Designing a minibinder against a clostridial cytidylate kinase-like protein

The target, a cytidylate kinase-like family protein from Clostridia: MKDRIIICVSREYGSGGGLVGKKLAEQLGIKYYDKKLIEKTARDHDLPEEYVAEMDEKPIGWFSAGIQSPYRSDYHDALFYVMNDRVFYLQAETIKSIAAEGSCVIIGRVAEEVLKEDPDMVSVFIHAEKEDRINRVMGNEGFTYKEAERMVRKMDKNRANYHNFYSDRKWGRCESYDFSISTSRFGIDGAVKGIVKLLE

The starting binder, 84 residues long: DVFTDEERERQKAIAQARINVVKKNASNPTIAEVLRLYQQAVAYAESKDDSGFKKARRAVPKLFFEKGAEGEFDALVAALRAAD

The predicted pose of the binder on its target:
Amino acid sequence: MKDRIIICVSREYGSGGGLVGKKLAEQLGIKYYDKKLIEKTARDHDLPEEYVAEMDEKPIGWFSAGIQSPYRSDYHDALFYVMNDRVFYLQAETIKSIAAEGSCVIIGRVAEEVLKEDPDMVSVFIHAEKEDRINRVMGNEGFTYKEAERMVRKMDKNRANYHNFYSDRKWGRCESYDFSISTSRFGIDGAVKGIVKLLE
Amino acid sequence: DVFTDEERERQKAIAQARINVVKKNASNPTIAEVLRLYQQAVAYAESKDDSGFKKARRAVPKLFFEKGAEGEFDALVAALRAAD
Repeated sequence: MKDRIIICVSREYGSGGGLVGKKLAEQLGIKYYDKKLIEKTARDHDLPEEYVAEMDEKPIGWFSAGIQSPYRSDYHDALFYVMNDRVFYLQAETIKSIAAEGSCVIIGRVAEEVLKEDPDMVSVFIHAEKEDRINRVMGNEGFTYKEAERMVRKMDKNRANYHNFYSDRKWGRCESYDFSISTSRFGIDGAVKGIVKLLE
Repeated sequence: DVFTDEERERQKAIAQARINVVKKNASNPTIAEVLRLYQQAVAYAESKDDSGFKKARRAVPKLFFEKGAEGEFDALVAALRAAD
């Protein structure tokens, strides 16, 4: 395996991609960034953590959906766009900083676009059958089937829109990543083993 | 992703609102470049070039960050809040 490796993990909601990334980092003895990316971005830029978390991976068009005022001005929308872009870019700079420190696993946030010029970066997409993803979300969140199904659709749409706004590559397409693997087929541990084997 | 005509018009209007705010400080070199980028984004929206629009729009936060112009960024946010 290379002396330095940066593994960018993108994933369908409920696929277990975060857990694959976490186990991969543990097995390789390297750093893992998912929630810590939000904390580090906030700390590095002297921002409230909740501010970064609120804008984290939000689609550009999403900010309008939660606001139902007939008197909303174009200046209000312009403000949300500026704030959304700020969080994306500050996270991108944090991603570059943590990758420069050494080997790591980074979950989502279009990190494979941010680090696309890094020769040590490998991009991975974790997917699973829709029913398996719904069941995982039900177990993890305590949702009913209907709530979990809605959340799976919503979160995948949000991830795709966020990714596709900041990258010319298409979220979830096989050609957008170096490696894609199904956790429905191979399980969490099987996906980890497959990725490790490719890196040998 | 291609914008619908409605979404494109909304994105153009948002960019124009930013232009209106930014023009007031165009003597600042960083703000002048930001103005140019927003004007370029409007032009791309008018020609229905969604890829060009996204690239021009992405360049704005990058410019603020690379030039260390967070004070100018905060002033833009404050001006947009005041105009809202």

The site is mostly helical. It runs along the target from Ser73 to Leu90, mixing nonpolar and charged side chains, and takes in a second patch around Phe165. The binder meets it with helices 1, 3 and 4. All structures and binding verdicts here are computed, and none has been tested by experiment. Each candidate is compared with the working design, the best so far.

1. Binder Leu80, in helix 4, rests against target Ala78, Leu79 and Val82. What does L80A do to affinity? Result: Predicted affinity decreases. The candidate finds no reliable binding position, probably because alanine's lone methyl group cannot fill this nonpolar patch.

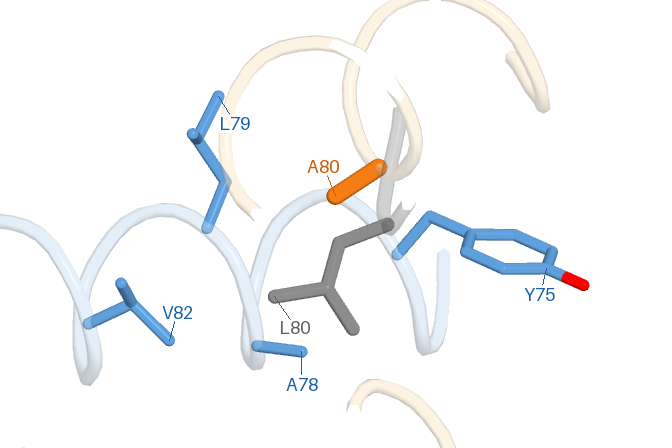
L80A near target Ala78, Leu79 and Val82, with the old side chain gray, the new one orange and target residues blue. Only one of the repeated predictions is pictured each time, with dashes for its possible hydrogen bonds; some don't hold up in repeat predictions, and the text doesn't count them.

2. Would L80F, which puts an aromatic ring where binder Leu80 meets those same three residues, be preferred? Result: No, the working design is predicted to bind better. No dependable complex emerges, so extra nonpolar bulk is apparently not enough.

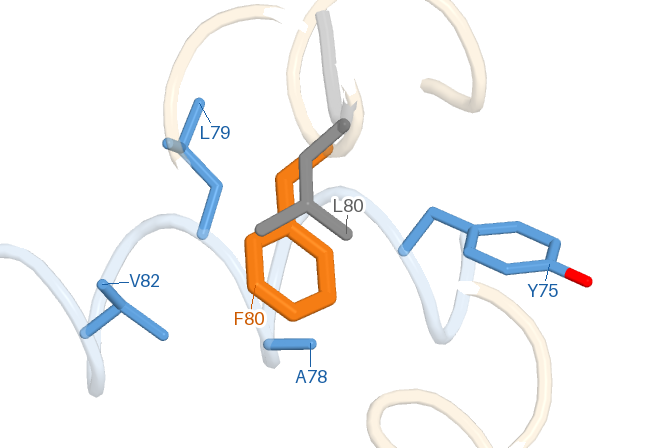
L80F near target Ala78, Leu79 and Val82.

3. Binder Arg10, in helix 1, grazes target Gly61, Phe63 and Asp77, while binder Arg81, in helix 4, lies against target Leu79. Is R10K + R81M worse at binding? Result: Yes, it is predicted to be worse, and its placement is uncertain. Both arginines change together, so neither can be singled out.

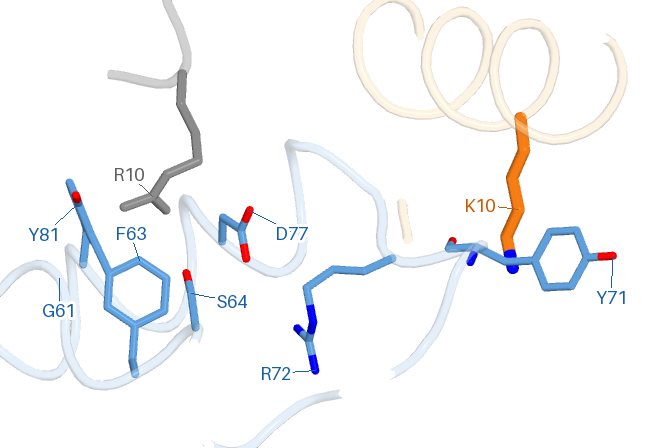
R10K, overlaid on the earlier pose, near target Gly61, Phe63 and Asp77.

4. Does L80I, swapping in an isomer of the binder leucine that touches target Ala78, Leu79 and Val82, leave binding intact? Result: No, it impairs predicted binding and gives no convincing pose. Isoleucine has leucine's size but branches nearer the backbone, which suggests that shape matters here.

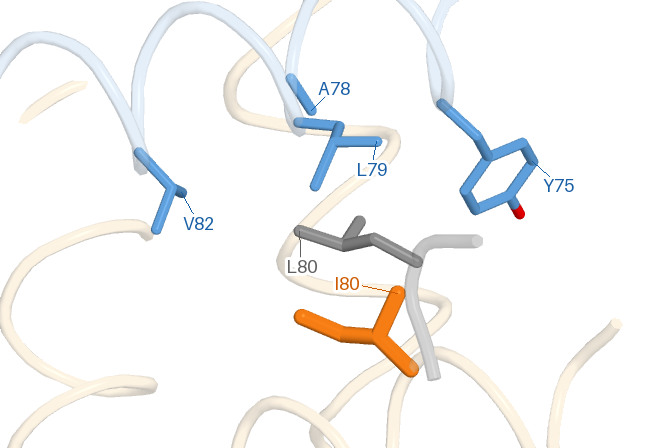
L80I, overlaid on the earlier pose, near target Ala78, Leu79 and Val82.

5. Binder Ala13, in helix 1, only brushes target Asp74. How does A13K affect affinity? Result: There is no discernible predicted effect, and the starting design stays. The lysine also just brushes Asp74, with no salt bridge. Opposite charges seem to offer little when they hardly meet.

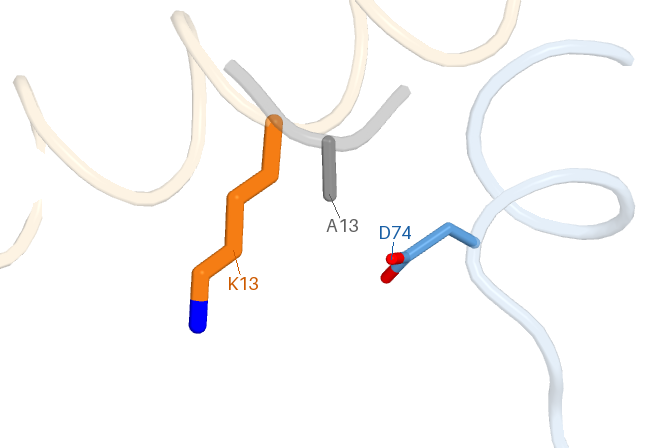
A13K near target Asp74.

6. Binder Asp84, the last residue, hydrogen-bonds to target Ser73 and His76 and sits against Tyr75 and His76. Would D84H be preferred? Result: No, the prediction favors the working design. The candidate cannot be placed with confidence; perhaps a ring is too bulky for this spot.

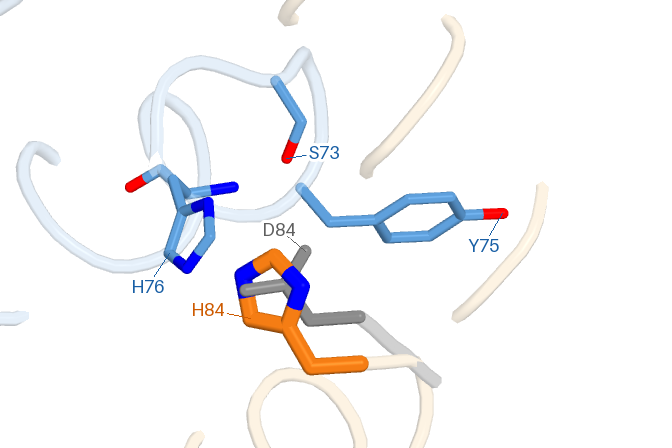
D84H near target Ser73, Tyr75 and His76.

7. Binder Ile14, in helix 1, contacts target Asp77, Ala78 and Tyr81. Binder Phe65, in helix 3, contacts target Tyr89 and Leu90. Is I14V + F65L worse at binding? Result: Yes, predicted binding is worse, with no settled pose. Both mutations shrink a nonpolar side chain, and either could loosen the fit.

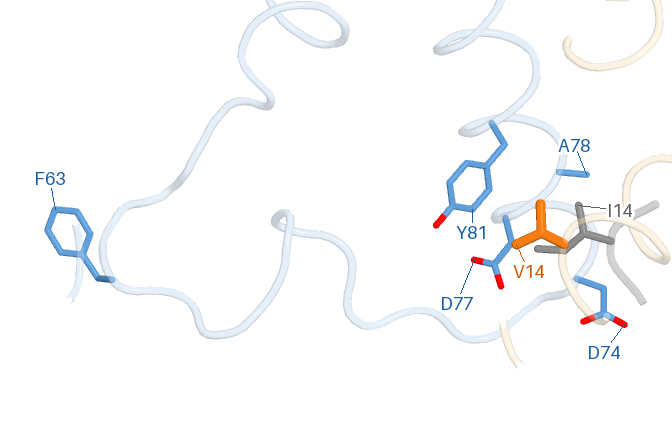
I14V near target Asp77, Ala78 and Tyr81.

8. Binder Asp1 skims target Asn164 and Lys170, and binder Asp84 holds its hydrogen bonds to target Ser73 and His76. Does D1S + D84S leave binding intact? Result: Yes, predicted binding improves, and this becomes the working design. Ser1 makes no steady contact, while Ser84 stays against target Tyr75 and His76 without the hydrogen bonds. The contacts do not explain the gain. Removing two negative charges may suit an aspartate-rich site, though neither mutation is tested alone.

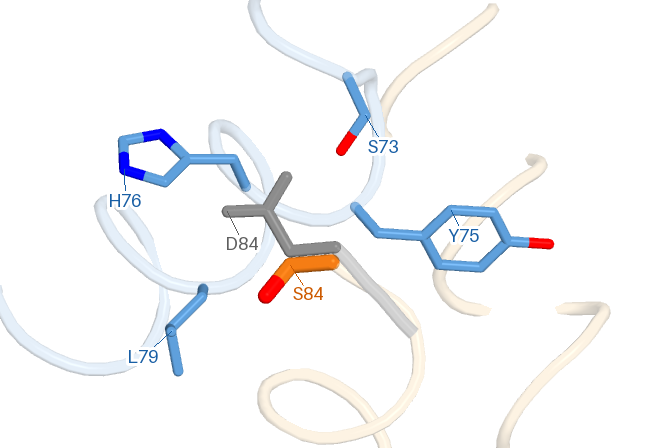
D84S near target Ser73, Tyr75 and His76.

9. Binder Arg10 now forms a salt bridge with target Asp77, and the binder's own Asp74, in helix 4, lightly touches target Arg86. What is the effect of R10Q + D74Y? Result: Predicted affinity falls sharply, and no reliable complex forms. Each mutation removes a charge that faces an opposite one, so either or both may be responsible.

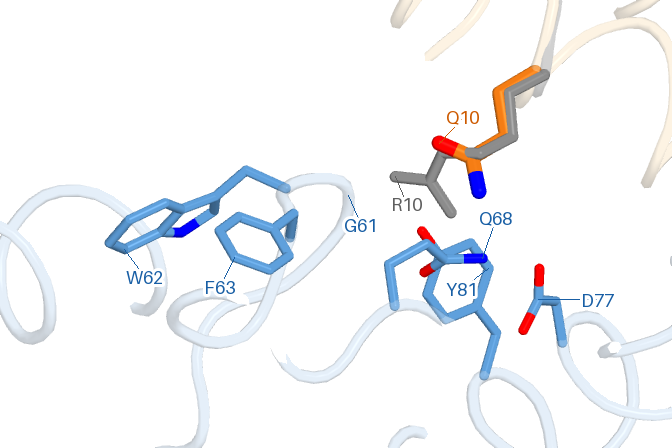
R10Q, overlaid on the earlier pose, near target Asp77 and Tyr81.

10. Binder Phe73, in helix 4, leans on target Val82 and Arg86. Would F73G be preferred? Result: No, the working design is predicted to bind far better, and the candidate's position is unresolved. Glycine removes the entire side chain and may also destabilize the helix.

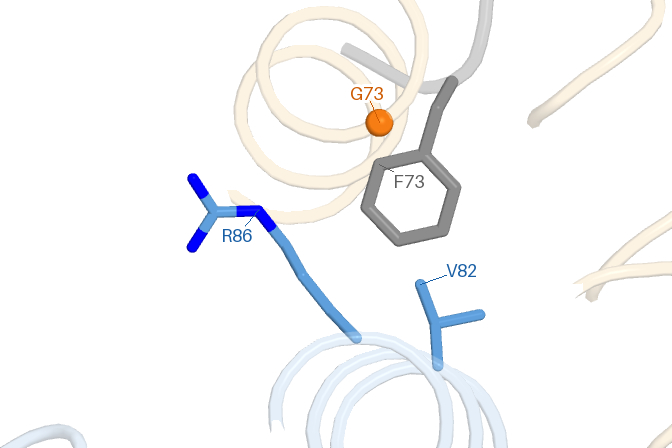
F73G near target Val82 and Arg86.

11. Binder Leu80 still touches target Ala78, Leu79 and Val82. With serines now at both ends of the binder, is L80F worse at binding? Result: Yes, far worse in the prediction, again without a trustworthy pose. The ring appears to fit poorly in either background.

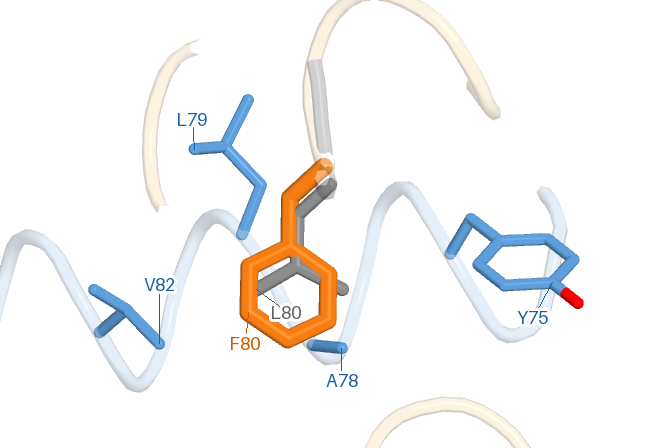
L80F in the serine-ended binder, near target Ala78, Leu79 and Val82.

12. Binder Ala17, in helix 1, sits against target Asp74 and Tyr75, and binder Leu76, in helix 4, just reaches target Val82. Does A17V + L76M leave binding intact? Result: No, predicted binding is impaired. Val17 adds contact with target Ala78 and Met76 settles against Val82, but binder Asn20 loses its hydrogen bond to target Tyr75. The added bulk may shift the helices unfavorably.

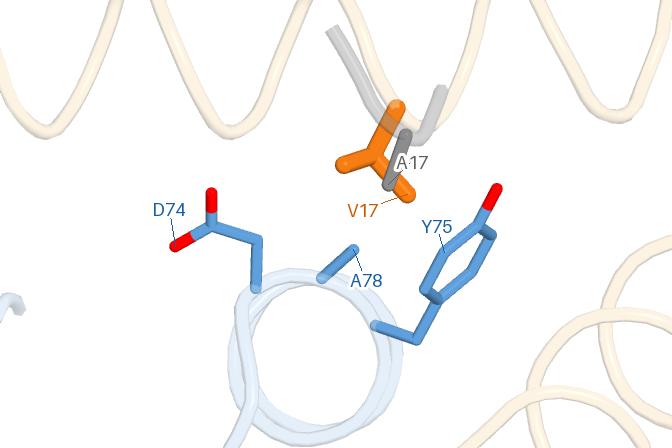
A17V near target Asp74, Tyr75 and Ala78.

13. Binder Arg58, in helix 3, hydrogen-bonds to the backbone of target Phe165, touches Tyr166 and forms a salt bridge with Asp168. What does R58M do to affinity? Result: Predicted affinity increases greatly, and the mutation is carried forward. Met58 nestles against target Asp85, Phe88, Tyr89 and Tyr166, while binder Ser51 gains a hydrogen bond to target Asp168. Burying a flexible, nonpolar side chain among aromatic rings probably outweighs the lost salt bridge.

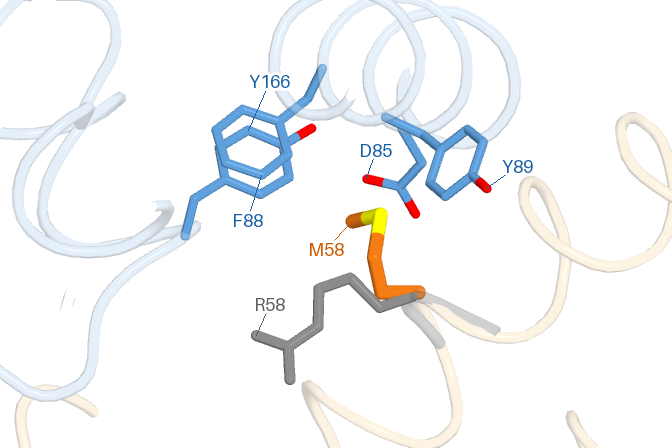
R58M near target Asp85, Phe88, Tyr89 and Tyr166, with the old binder overlaid on the new pose.

14. Binder Val2, in the opening loop, touches target Asn164, Arg169 and Lys170. Binder Phe73 now spans target Tyr51, Val82 and Arg86. Would V2I + F73M be preferred? Result: No, the working design is expected to bind far better. Ile2 touches only target Asp168, and Met73 keeps Val82 and Arg86 but misses Tyr51. Losing the flat ring may matter, although the loop's contacts change too.

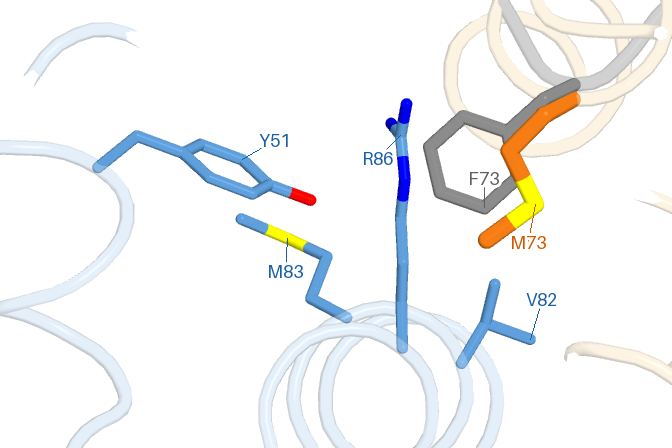
F73M near target Tyr51, Val82 and Arg86.

15. Binder Glu70, in helix 4, forms a salt bridge with target Arg86, which binder Phe73 also touches along with target Tyr51 and Val82. Is E70V + F73L worse at binding? Result: Yes, it is predicted to be far worse, with no credible pose. Arg86 loses both a charge partner and an aromatic neighbor, and their contributions cannot be separated.

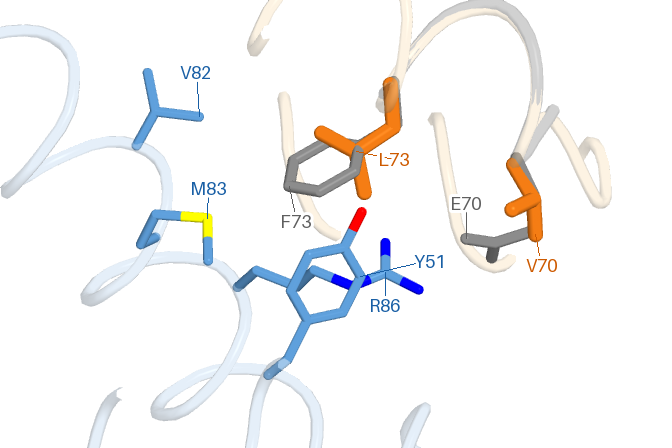
F73L and E70V, overlaid on the earlier pose, near target Tyr51, Val82 and Arg86.

16. Binder Ile14 lies against target Asp77, Ala78 and Tyr81, and binder Ser84 against target Tyr75 and His76. Does I14K + S84T leave binding intact? Result: No, predicted binding is severely impaired and the placement is doubtful. Lysine may put a charge where close packing is needed, despite the nearby Asp77, but threonine's extra branch could also contribute.

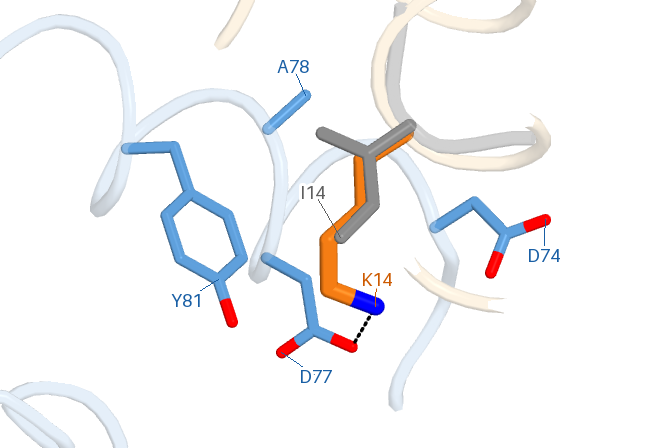
I14K near target Asp77, Ala78 and Tyr81.

17. Binder Arg18, in helix 1, contacts target Val82, and binder Ala83, in helix 4, contacts target Tyr75. How does R18Y + A83K affect affinity? Result: Predicted affinity increases, and both mutations join the working design. Tyr18 lies against target Ala78 and Val82 and hydrogen-bonds to their backbone, while Lys83 keeps the Tyr75 contact. Tyrosine's combination of ring and hydroxyl is a plausible cause, but it is not tested alone.

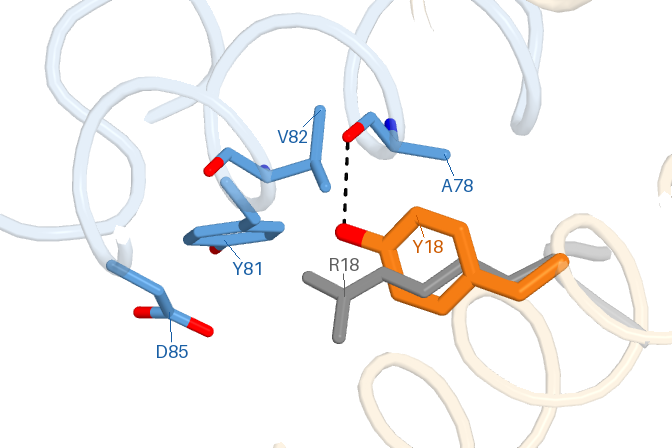
R18Y near target Ala78, Tyr81 and Val82.

18. Binder Arg57, in helix 3, lies against target Tyr81 and Phe165 and forms a salt bridge with Asp85. Would R57I be preferred? Result: No, the working design is predicted to bind far better. Ile57 touches target Trp62 instead, and binder Met58 loses target Asp85 and Tyr89. This arginine seems to hold helix 3 in place through both its length and its charge.

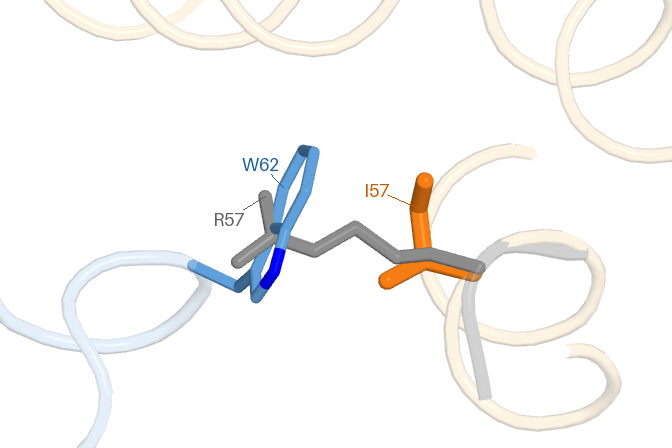
R57I near target Trp62, with the old binder overlaid on the new pose.

The best design overall is candidate 17, carrying D1S + R18Y + R58M + A83K + D84S. Its interface is modelled with confidence, and it is predicted to bind far better than the start.

Its sequence: SVFTDEERERQKAIAQAYINVVKKNASNPTIAEVLRLYQQAVAYAESKDDSGFKKARMAVPKLFFEKGAEGEFDALVAALRAKS

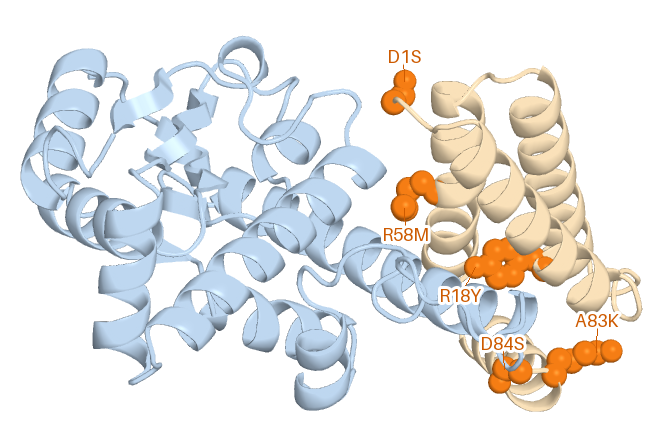
The final complex, with the target pale blue, the binder pale orange and side chains that differ from the start as orange spheres.

What does this target want from a binder? The predictions favor a flexible, nonpolar methionine at binder position 58, among target Phe88, Tyr89 and Tyr166, beside an arginine at 57 that pairs with target Asp85. In helix 4, they favor leucine at 80 against target Ala78, Leu79 and Val82, and phenylalanine at 73 against target Arg86.

With less certainty, since the mutations come in pairs, they favor binder Arg10 facing target Asp77, nonpolar Ile14 and Phe65 against target Tyr81 and Tyr89 respectively, and Tyr18 reaching the target's backbone. The same caution applies to Lys83 and the small, neutral serines at both ends.

The predictions argue against shrinking, enlarging or rebranching binder Leu80, removing the ring at 73, placing histidine at 84, or making Arg57 nonpolar. The neighboring positions 57 and 58 show why each salt bridge needs its own test: replacing one arginine brings a large predicted loss, and replacing the other a large predicted gain.